Interviewer: Which surface of the target, acylphosphatase, does this antibody Fv cover? These are the starting sequences.

Target: MRRAHVKIYGKVQGVWFRAHTKEMADKLGIKGWVRNVPDGSVEAVFEGDDEAVEEIIKWCHHGPPLARVDKVEVSYGKPKGEKDFRIIY

Antibody: VH: QVQLVQSGAEVKKPGASVKVSCKASGYTSKFYWINWMRQAPGQGLEWMGWILAYNGNTKYADKFQGRVTFTLDTSISTAYMELSRLRSDDTAVYYCARAEFWTMLPEYWGQGTLVTVSS VL: DVVMTQSPLSLPVTLGQPASISCRSSQSLDSPKVDGYLHWYLQKPGQSPQLLIYKTSNRFSGVPDRFSGSGSGTDFTLKISRVEAEDVGVYYCMQQSPTTATFGQGTKLEIK

Modelled complex:
């Protein structure tokens, strides 16, 4: 079990990034959330199995079809007991 | 080099079941999909669904829901497709194909398994 | 349900001439309801399908540059700039959404 906080930069808003992130998280059983940030980035928290969290971070480097991902920043913390995966605003 | 090797051809009566195997070799990652397709003689490709190796989750195309089951034995890297209550129009070549989790793109296909359903 | 329609279904071509295959979806692949990718496969006689083009226009490893893909929305095209004997077979487009996939009915390319 691990928790990752992720900040994604590039052409990443307005490209269905949040919807795709939720689809991938749900398929892997990952909990947490994803949101657009006013600076144009996408921010997410992934909480789940260690290997599954690393796998969704790998996906974040590619993103959905319309995205261009320039950088992904990752930091780790202790699990907080996230119950689902949500898009937040 | 990823390779997928499927079980041999089968002849079945209507009403029976068939179980086709698909052994993956060349890598041990659990973050992959096995897609299943079929192709009736002289016809096009038809997607049947997928299984995610990581957790065994499945998706079946609506047409096959209730008749098909996908399973996976990770200890021998082998996926299985079982189709029940066979009909003559289930005669087809059945294919498995492997996709990486993040791409979902079926890149490597097995050689195909001919299943013939005849009275 | 996204239906993929290919044209032509049969494509006789003279060696060295260009070929073009159309694939049309019943719904825009860019729409939120679909949100899908478009791929092209070739099935040579007696063989399993092989990936040619992924995500509309990207050639898969080992695919010659005479193959190109283009399109968006509902309309997609595979082009072969100069057909060679080894290009004979059935070409399939495939739509891939996050949960499901759909093939076109196929285009049989033959040398005449």
């Amino acid at each position: 079990m691990r928790r990752a906080h992720v900040k994604i930069y590039g052409k990443v808003q307005g490209v269905w990034f949040r919807a795709h992130t939720k689809e991938m998280a749900d398929k892997l059983g990952i909990k947490g959330w994803v949101r657009n940030v006013p600076d144009g980035s996408v921010e997410a928290v992934f909480e789940g199995d260690d290997e599954a969290v690393e796998e969704i971070i790998k996906w974040c480097h590619h993103g959905p079809p319309l995205a261009r991902v320039d950088k992904v920043e990752v930091s780790y913390g202790k699990p907080k007991g996230e119950k689902d995966f949500r898009i937040i605003y | 080099q990823v390779q997928l090797v499927q079980s041999g051809a089968e002849v079945k009566k209507p009403g029976a079941s068939v179980k086709v195997s698909c052994k993956a070799s060349g890598y041990t990652s659990k973050f992959y999909w096995i897609n299943w397709m079929r192709q009736a003689p002289g016809q096009g490709l038809e997607w049947m669904g997928w299984i995610l190796a990581y957790n065994g989750n499945t998706k079946y195309a609506d047409k096959f829901q209730g008749r098909v089951t996908f399973t996976l034995d990770t200890s021998i890297s082998t996926a299985y497709m079982e189709l029940s209550r066979l009909r003559s129009d289930d005669t087809a070549v059945y294919y498995c194909a492997r996709a990486e989790f993040w791409t979902m793109l079926p890149e490597y296909w097995g050689q195909g398994t001919l299943v013939t359903v005849s009275s | 349900d996204v239906v993929m329609t290919q044209s032509p279904l049969s494509l006789p071509v003279t060696l060295g001439q260009p070929a073009s295959i159309s694939c049309r979806s019943s719904q825009s692949l860019d729409s939120p309801k679909v949100d899908g990718y478009l791929h092209w496969y070739l099935q040579k006689p007696g063989q399993s399908p092989q990936l040619l083009i992924y995500k509309t226009s990207n050639r898969f490893s080992g695919v010659p540059d005479r193959f190109s893909g283009s399109g968006s929305g509902t309309d997609f095209t595979l082009k072969i700039s100069r057909v060679e004997a080894e290009d004979v077979g059935v070409y399939y487009c495939m739509q891939q959404s996050p949960t499901t996939a759909t093939f076109g009915q196929g285009t049989k390319l033959e040398i005449k």

Designer: It covers two helices and neighboring loops, where hydrophobic side chains lie among charged ones. All structures and outcomes here come from computation, with nothing measured experimentally. H: and L: mark the antibody's heavy and light chains, each numbered sequentially, and target residues have no prefix.

Interviewer: H:W102, in CDR-H3, rests against K58, W59 and H62. What does H:W102H do?

Designer: Affinity is expected to stay about the same, so the change is not kept. Histidine touches the same residues and adds a hydrogen bond to E55, which may only repay the cost of taking polar groups out of water.

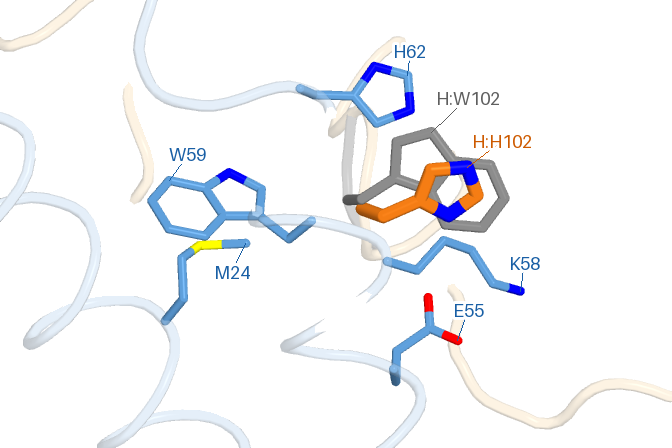
H:W102H, with the old side chain in gray, the new one in orange, and target residues including E55, K58, W59 and H62 in blue. The close-ups each come from a single predicted structure, whose polar contacts are dashed; the text follows the consensus of the predictions, so the two can differ.

Interviewer: H:L52, in CDR-H2, only grazes K27. How does H:L52I fare?

Designer: It is expected to reduce affinity sharply, and the candidate has no reliable pose. So light a contact does not explain the loss, though branching nearer the backbone may disturb the loop.

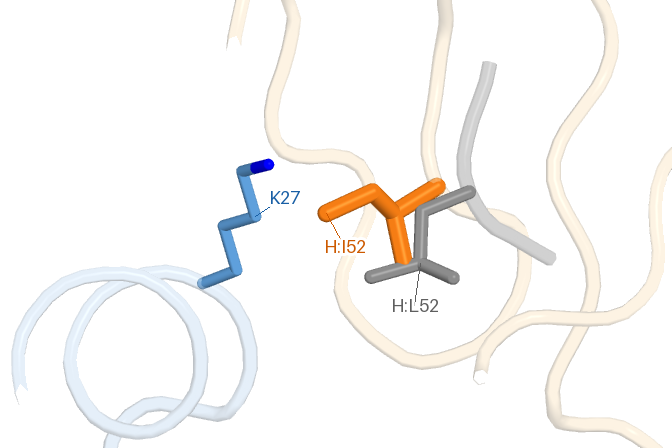
H:L52I beside target K27.

Interviewer: L:T99, in CDR-L3, brushes E23 and K27. What about L:T99S?

Designer: No real shift in affinity is expected, and threonine stays. Serine makes the same faint contacts, suggesting that threonine's methyl group contributes little.

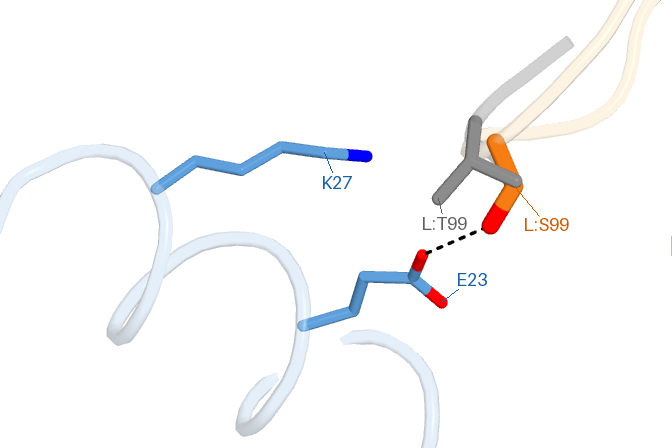
L:T99S with target E23 and K27.

Interviewer: H:F31, in CDR-H1, nestles among L28, E51, A52 and E55. What happens with H:F31Y?

Designer: This change is expected to reduce affinity greatly. The new contacts are uncertain, but the added hydroxyl may not fit where the ring meets the helices.

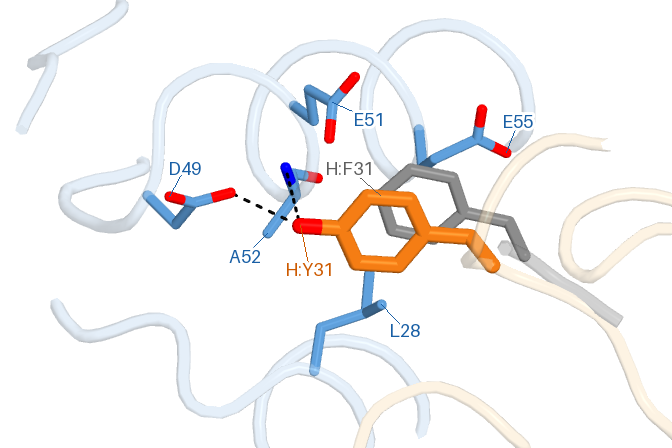
H:F31Y among target L28, D49, E51, A52 and E55.

Interviewer: H:N55, in CDR-H2, hydrogen-bonds to the backbone of K27. And H:N55F?

Designer: That is expected to reduce affinity. No dependable structure emerges, but a phenylalanine side chain cannot make that hydrogen bond, which probably contributes.

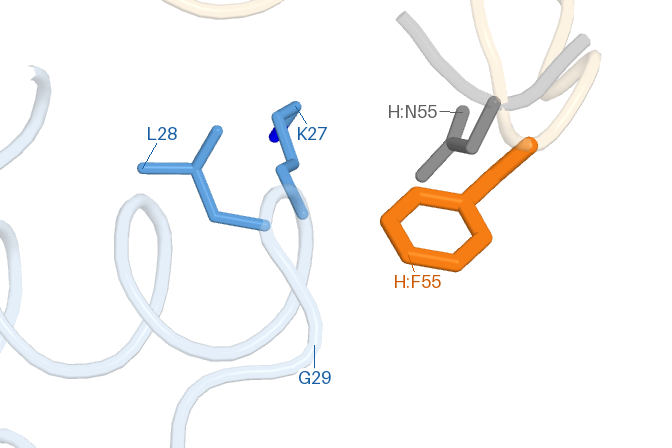
H:N55F near target K27, L28 and G29.

Interviewer: What if H:L52R puts arginine in place of the leucine at the edge of K27?

Designer: Arginine is expected to reduce affinity severely. Its placement is unresolved, though a long, positive side chain could both disrupt local packing and repel the target's lysine.

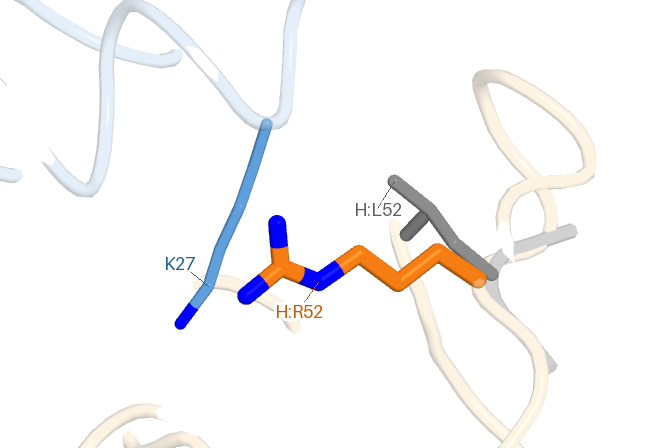
H:L52R laid onto the earlier design's pose, beside target K27.

Interviewer: H:F31L replaces the ring that contacts L28, E51, A52 and E55. What follows?

Designer: It is expected to reduce affinity by a wide margin, so the start remains the best design so far. Without a trustworthy pose, I can only infer that leucine fills this space less well than a flat ring.

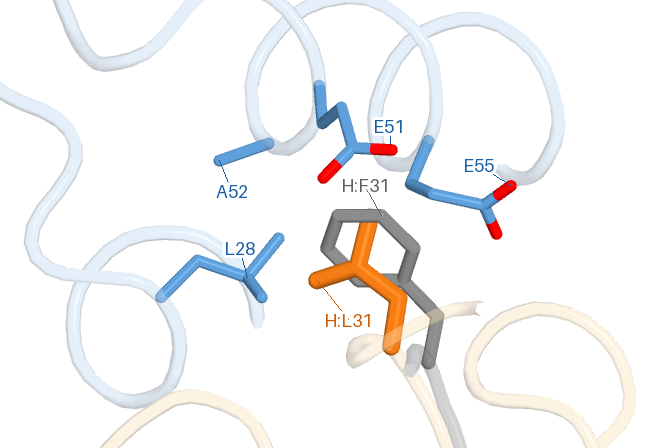
H:F31L with target L28, E51, A52 and E55.

Interviewer: L:S31, in CDR-L1, has no consistent contact with the target. What does L:S31G do?

Designer: It is expected to enhance affinity, and this candidate becomes the best design so far. Glycine just brushes W16, hardly enough to explain the gain. Its backbone freedom may let the loop settle more comfortably against the target.

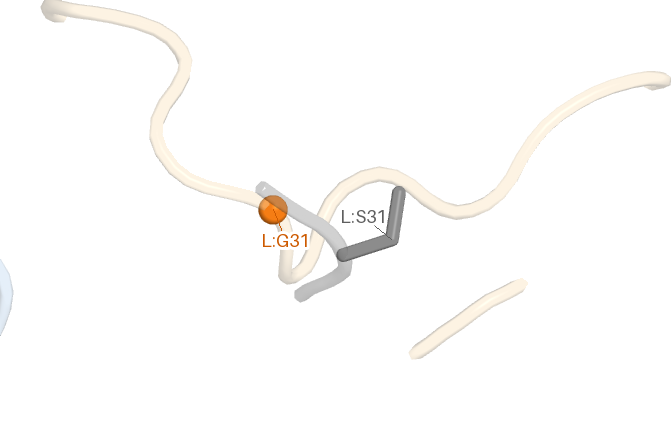
L:S31G, with no target residue near enough to be drawn.

Interviewer: With L:S31G carried forward, H:N55D alters the asparagine bonded to the K27 backbone. How does that compare?

Designer: It is expected to reduce affinity steeply, and the binding geometry is unclear. Aspartate has nearly asparagine's shape but, like phenylalanine, lacks a side-chain hydrogen-bond donor. A negative charge near a backbone carbonyl could add a further penalty.

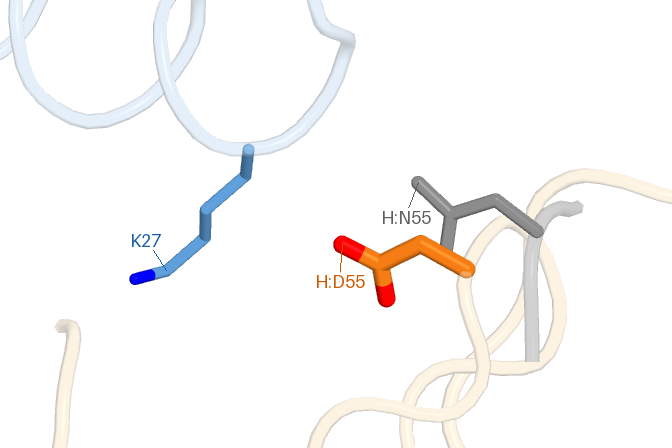
H:N55D beside target K27.

Interviewer: In this background, H:F31 still lies against L28, E51, A52 and E55. What does H:F31Y do here?

Designer: Once more it is expected to reduce affinity greatly, with no reliable pose. The light-chain glycine apparently does nothing to accommodate the hydroxyl.

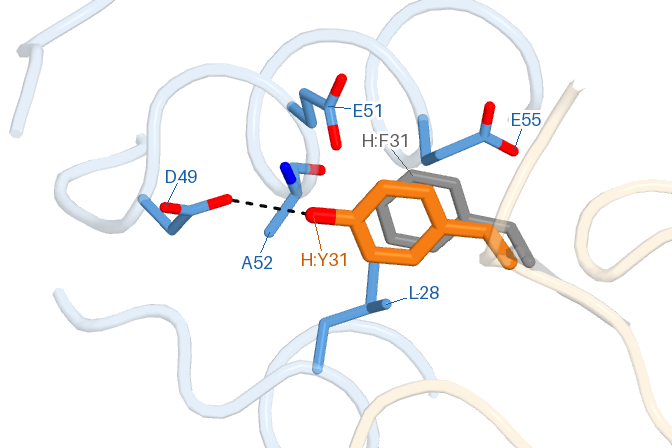
H:F31Y amid target L28, D49, E51, A52 and E55.

Interviewer: L:P98, in CDR-L3, hydrogen-bonds through its backbone to K27. What about L:P98N?

Designer: Expected affinity is essentially unchanged, so proline stays. Asparagine preserves the backbone bond, and it both touches and hydrogen-bonds to E23. That new bond may be worth little more than the bonds to water it replaces.

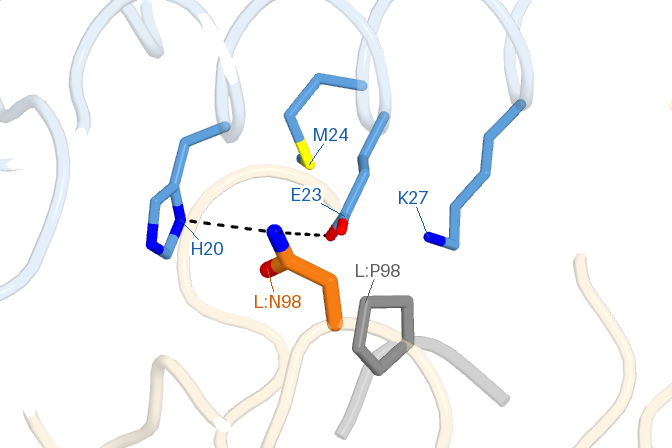
L:P98N with target H20, E23, M24 and K27.

Interviewer: H:K30, in CDR-H1, forms a salt bridge with E51. How does H:K30Y fare?

Designer: The change is expected to reduce affinity. Tyrosine finds no lasting contact with the target, so losing the charge pair is the likely cause.

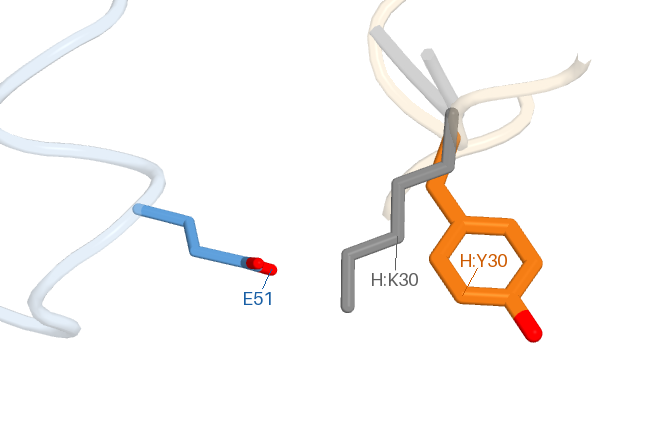
H:K30Y near target E51.

Interviewer: H:W33, in the same loop, leans on K27. What happens with H:W33Y?

Designer: This one is expected to enhance affinity, and it joins L:S31G in the best design so far. Tyrosine still lies against K27 and now hydrogen-bonds to it too. A ring with a hydroxyl plausibly suits lysine, which has a hydrocarbon stem and a polar tip.

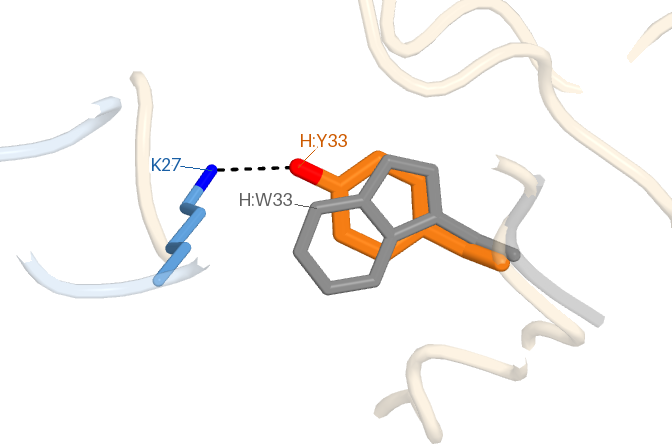
H:W33Y beside target K27.

Interviewer: With both changes in place, what does H:F31L do at the contact with L28, E51, A52 and E55?

Designer: It is expected to reduce affinity, though less drastically than before. Leucine retains L28, E51 and E55 but loses A52. Elsewhere, H:Y54 loses its hydrogen bond to D49, H:W50 its contact with K27, and L:D35 its contact with W16. H:W102 gains packing and a backbone hydrogen bond with E55, but H:E100 also comes near that like-charged residue. The smaller side chain seems to shift the wider interface.

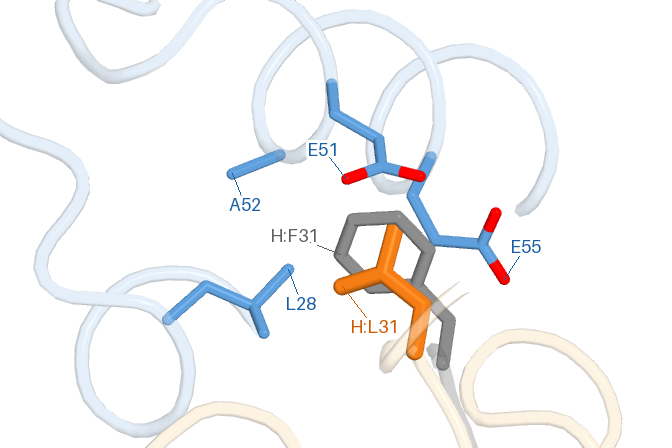
H:F31L among target L28, E51, A52 and E55.

Interviewer: H:F101, in CDR-H3, sits against M24, K27, L28 and E55. And H:F101M?

Designer: Methionine is expected to reduce affinity strongly. Its contacts cannot be assigned with confidence, but a flexible chain probably cannot replace a broad hydrophobic ring spanning both helices.

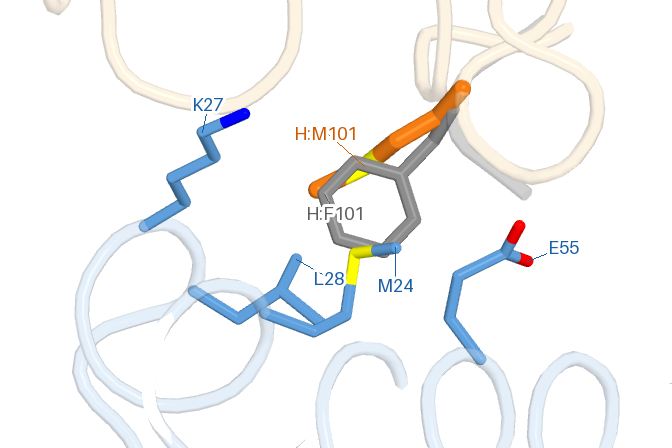
H:F101M with target M24, K27, L28 and E55.

Interviewer: In the best design so far, H:L52 now rests against K27. What does H:L52P do?

Designer: It is expected to reduce affinity drastically, leaving the pose uncertain. Proline may distort the backbone. Taken with isoleucine and arginine, this suggests that leucine's particular shape supports the loop.

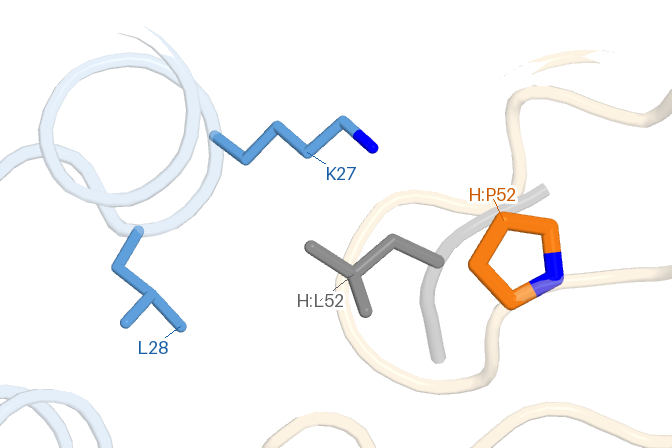
H:L52P near target K27 and L28.

Interviewer: H:F101H puts a different ring where phenylalanine meets M24, K27, L28 and E55. What is the outcome?

Designer: It is expected to reduce affinity sharply. There is no dependable pose to inspect, but histidine may be too small and polar for M24 and L28. Alongside methionine, it suggests that both shape and hydrophobicity matter here.

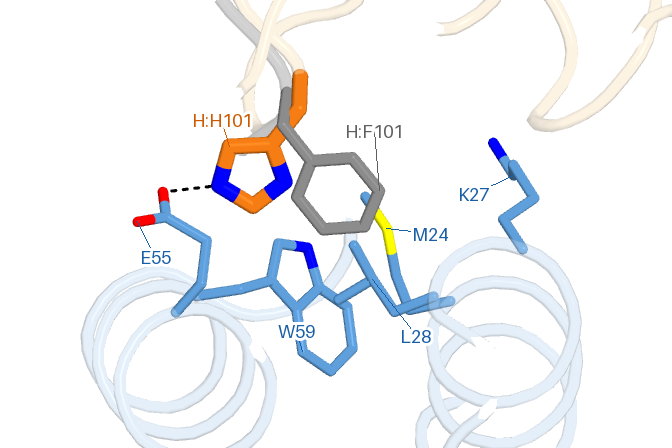
H:F101H with target M24, K27, L28, E55 and W59.

Interviewer: H:W102 still contacts K58, W59 and H62. How does H:W102V fare?

Designer: It is expected to enhance affinity greatly, and it is kept. Valine touches the same residues, so the contacts alone do not explain the gain. A compact hydrophobic group may sit against this helix more easily than either bulky tryptophan or polar histidine.

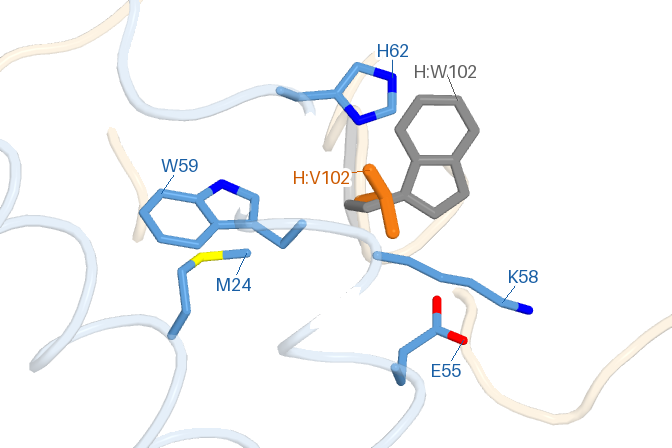
H:W102V with target M24, E55, K58, W59 and H62.

Interviewer: Which design is best overall?

Designer: The one combining L:S31G, H:W33Y and H:W102V, which together are expected to enhance affinity greatly over the start. Its interface is modelled with confidence.

Its sequence is: VH: QVQLVQSGAEVKKPGASVKVSCKASGYTSKFYYINWMRQAPGQGLEWMGWILAYNGNTKYADKFQGRVTFTLDTSISTAYMELSRLRSDDTAVYYCARAEFVTMLPEYWGQGTLVTVSS VL: DVVMTQSPLSLPVTLGQPASISCRSSQSLDGPKVDGYLHWYLQKPGQSPQLLIYKTSNRFSGVPDRFSGSGSGTDFTLKISRVEAEDVGVYYCMQQSPTTATFGQGTKLEIK

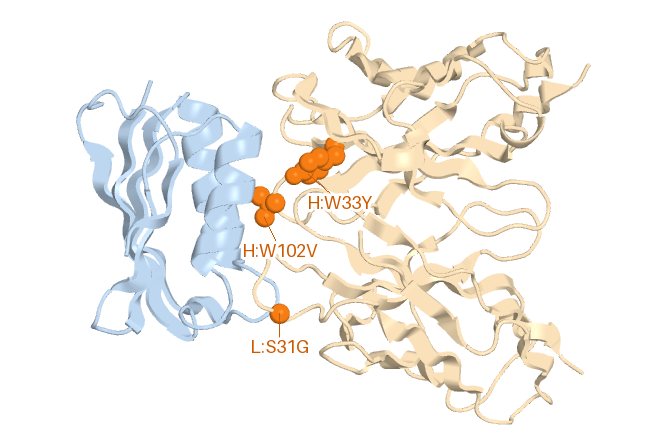
The whole final complex, with the target in pale blue, the antibody in pale orange, and side chains that differ from the start as orange spheres.

Interviewer: What does this target want from a binder?

Designer: The predictions favor phenylalanine at both H:31 and H:101, covering the patch around M24, L28, A52 and E55, with compact, hydrophobic valine at H:102 against K58, W59 and H62. Around K27, they favor tyrosine at H:33 for packing and a hydrogen bond, leucine at H:52 for shape, and asparagine at H:55 to bond with the backbone. Lysine at H:30 supplies a positive partner for E51.

The light chain covers W16, H20, E23 and the loop around P65. Glycine is preferred to serine at L:31, while the changes at L:98 and L:99 make little difference.

The predictions argue against replacing either phenylalanine or H:L52, even with similar residues, and against removing the salt bridge or the donor at H:55. An extra hydrogen bond does not by itself raise predicted affinity, and close fit appears to matter more than side-chain size.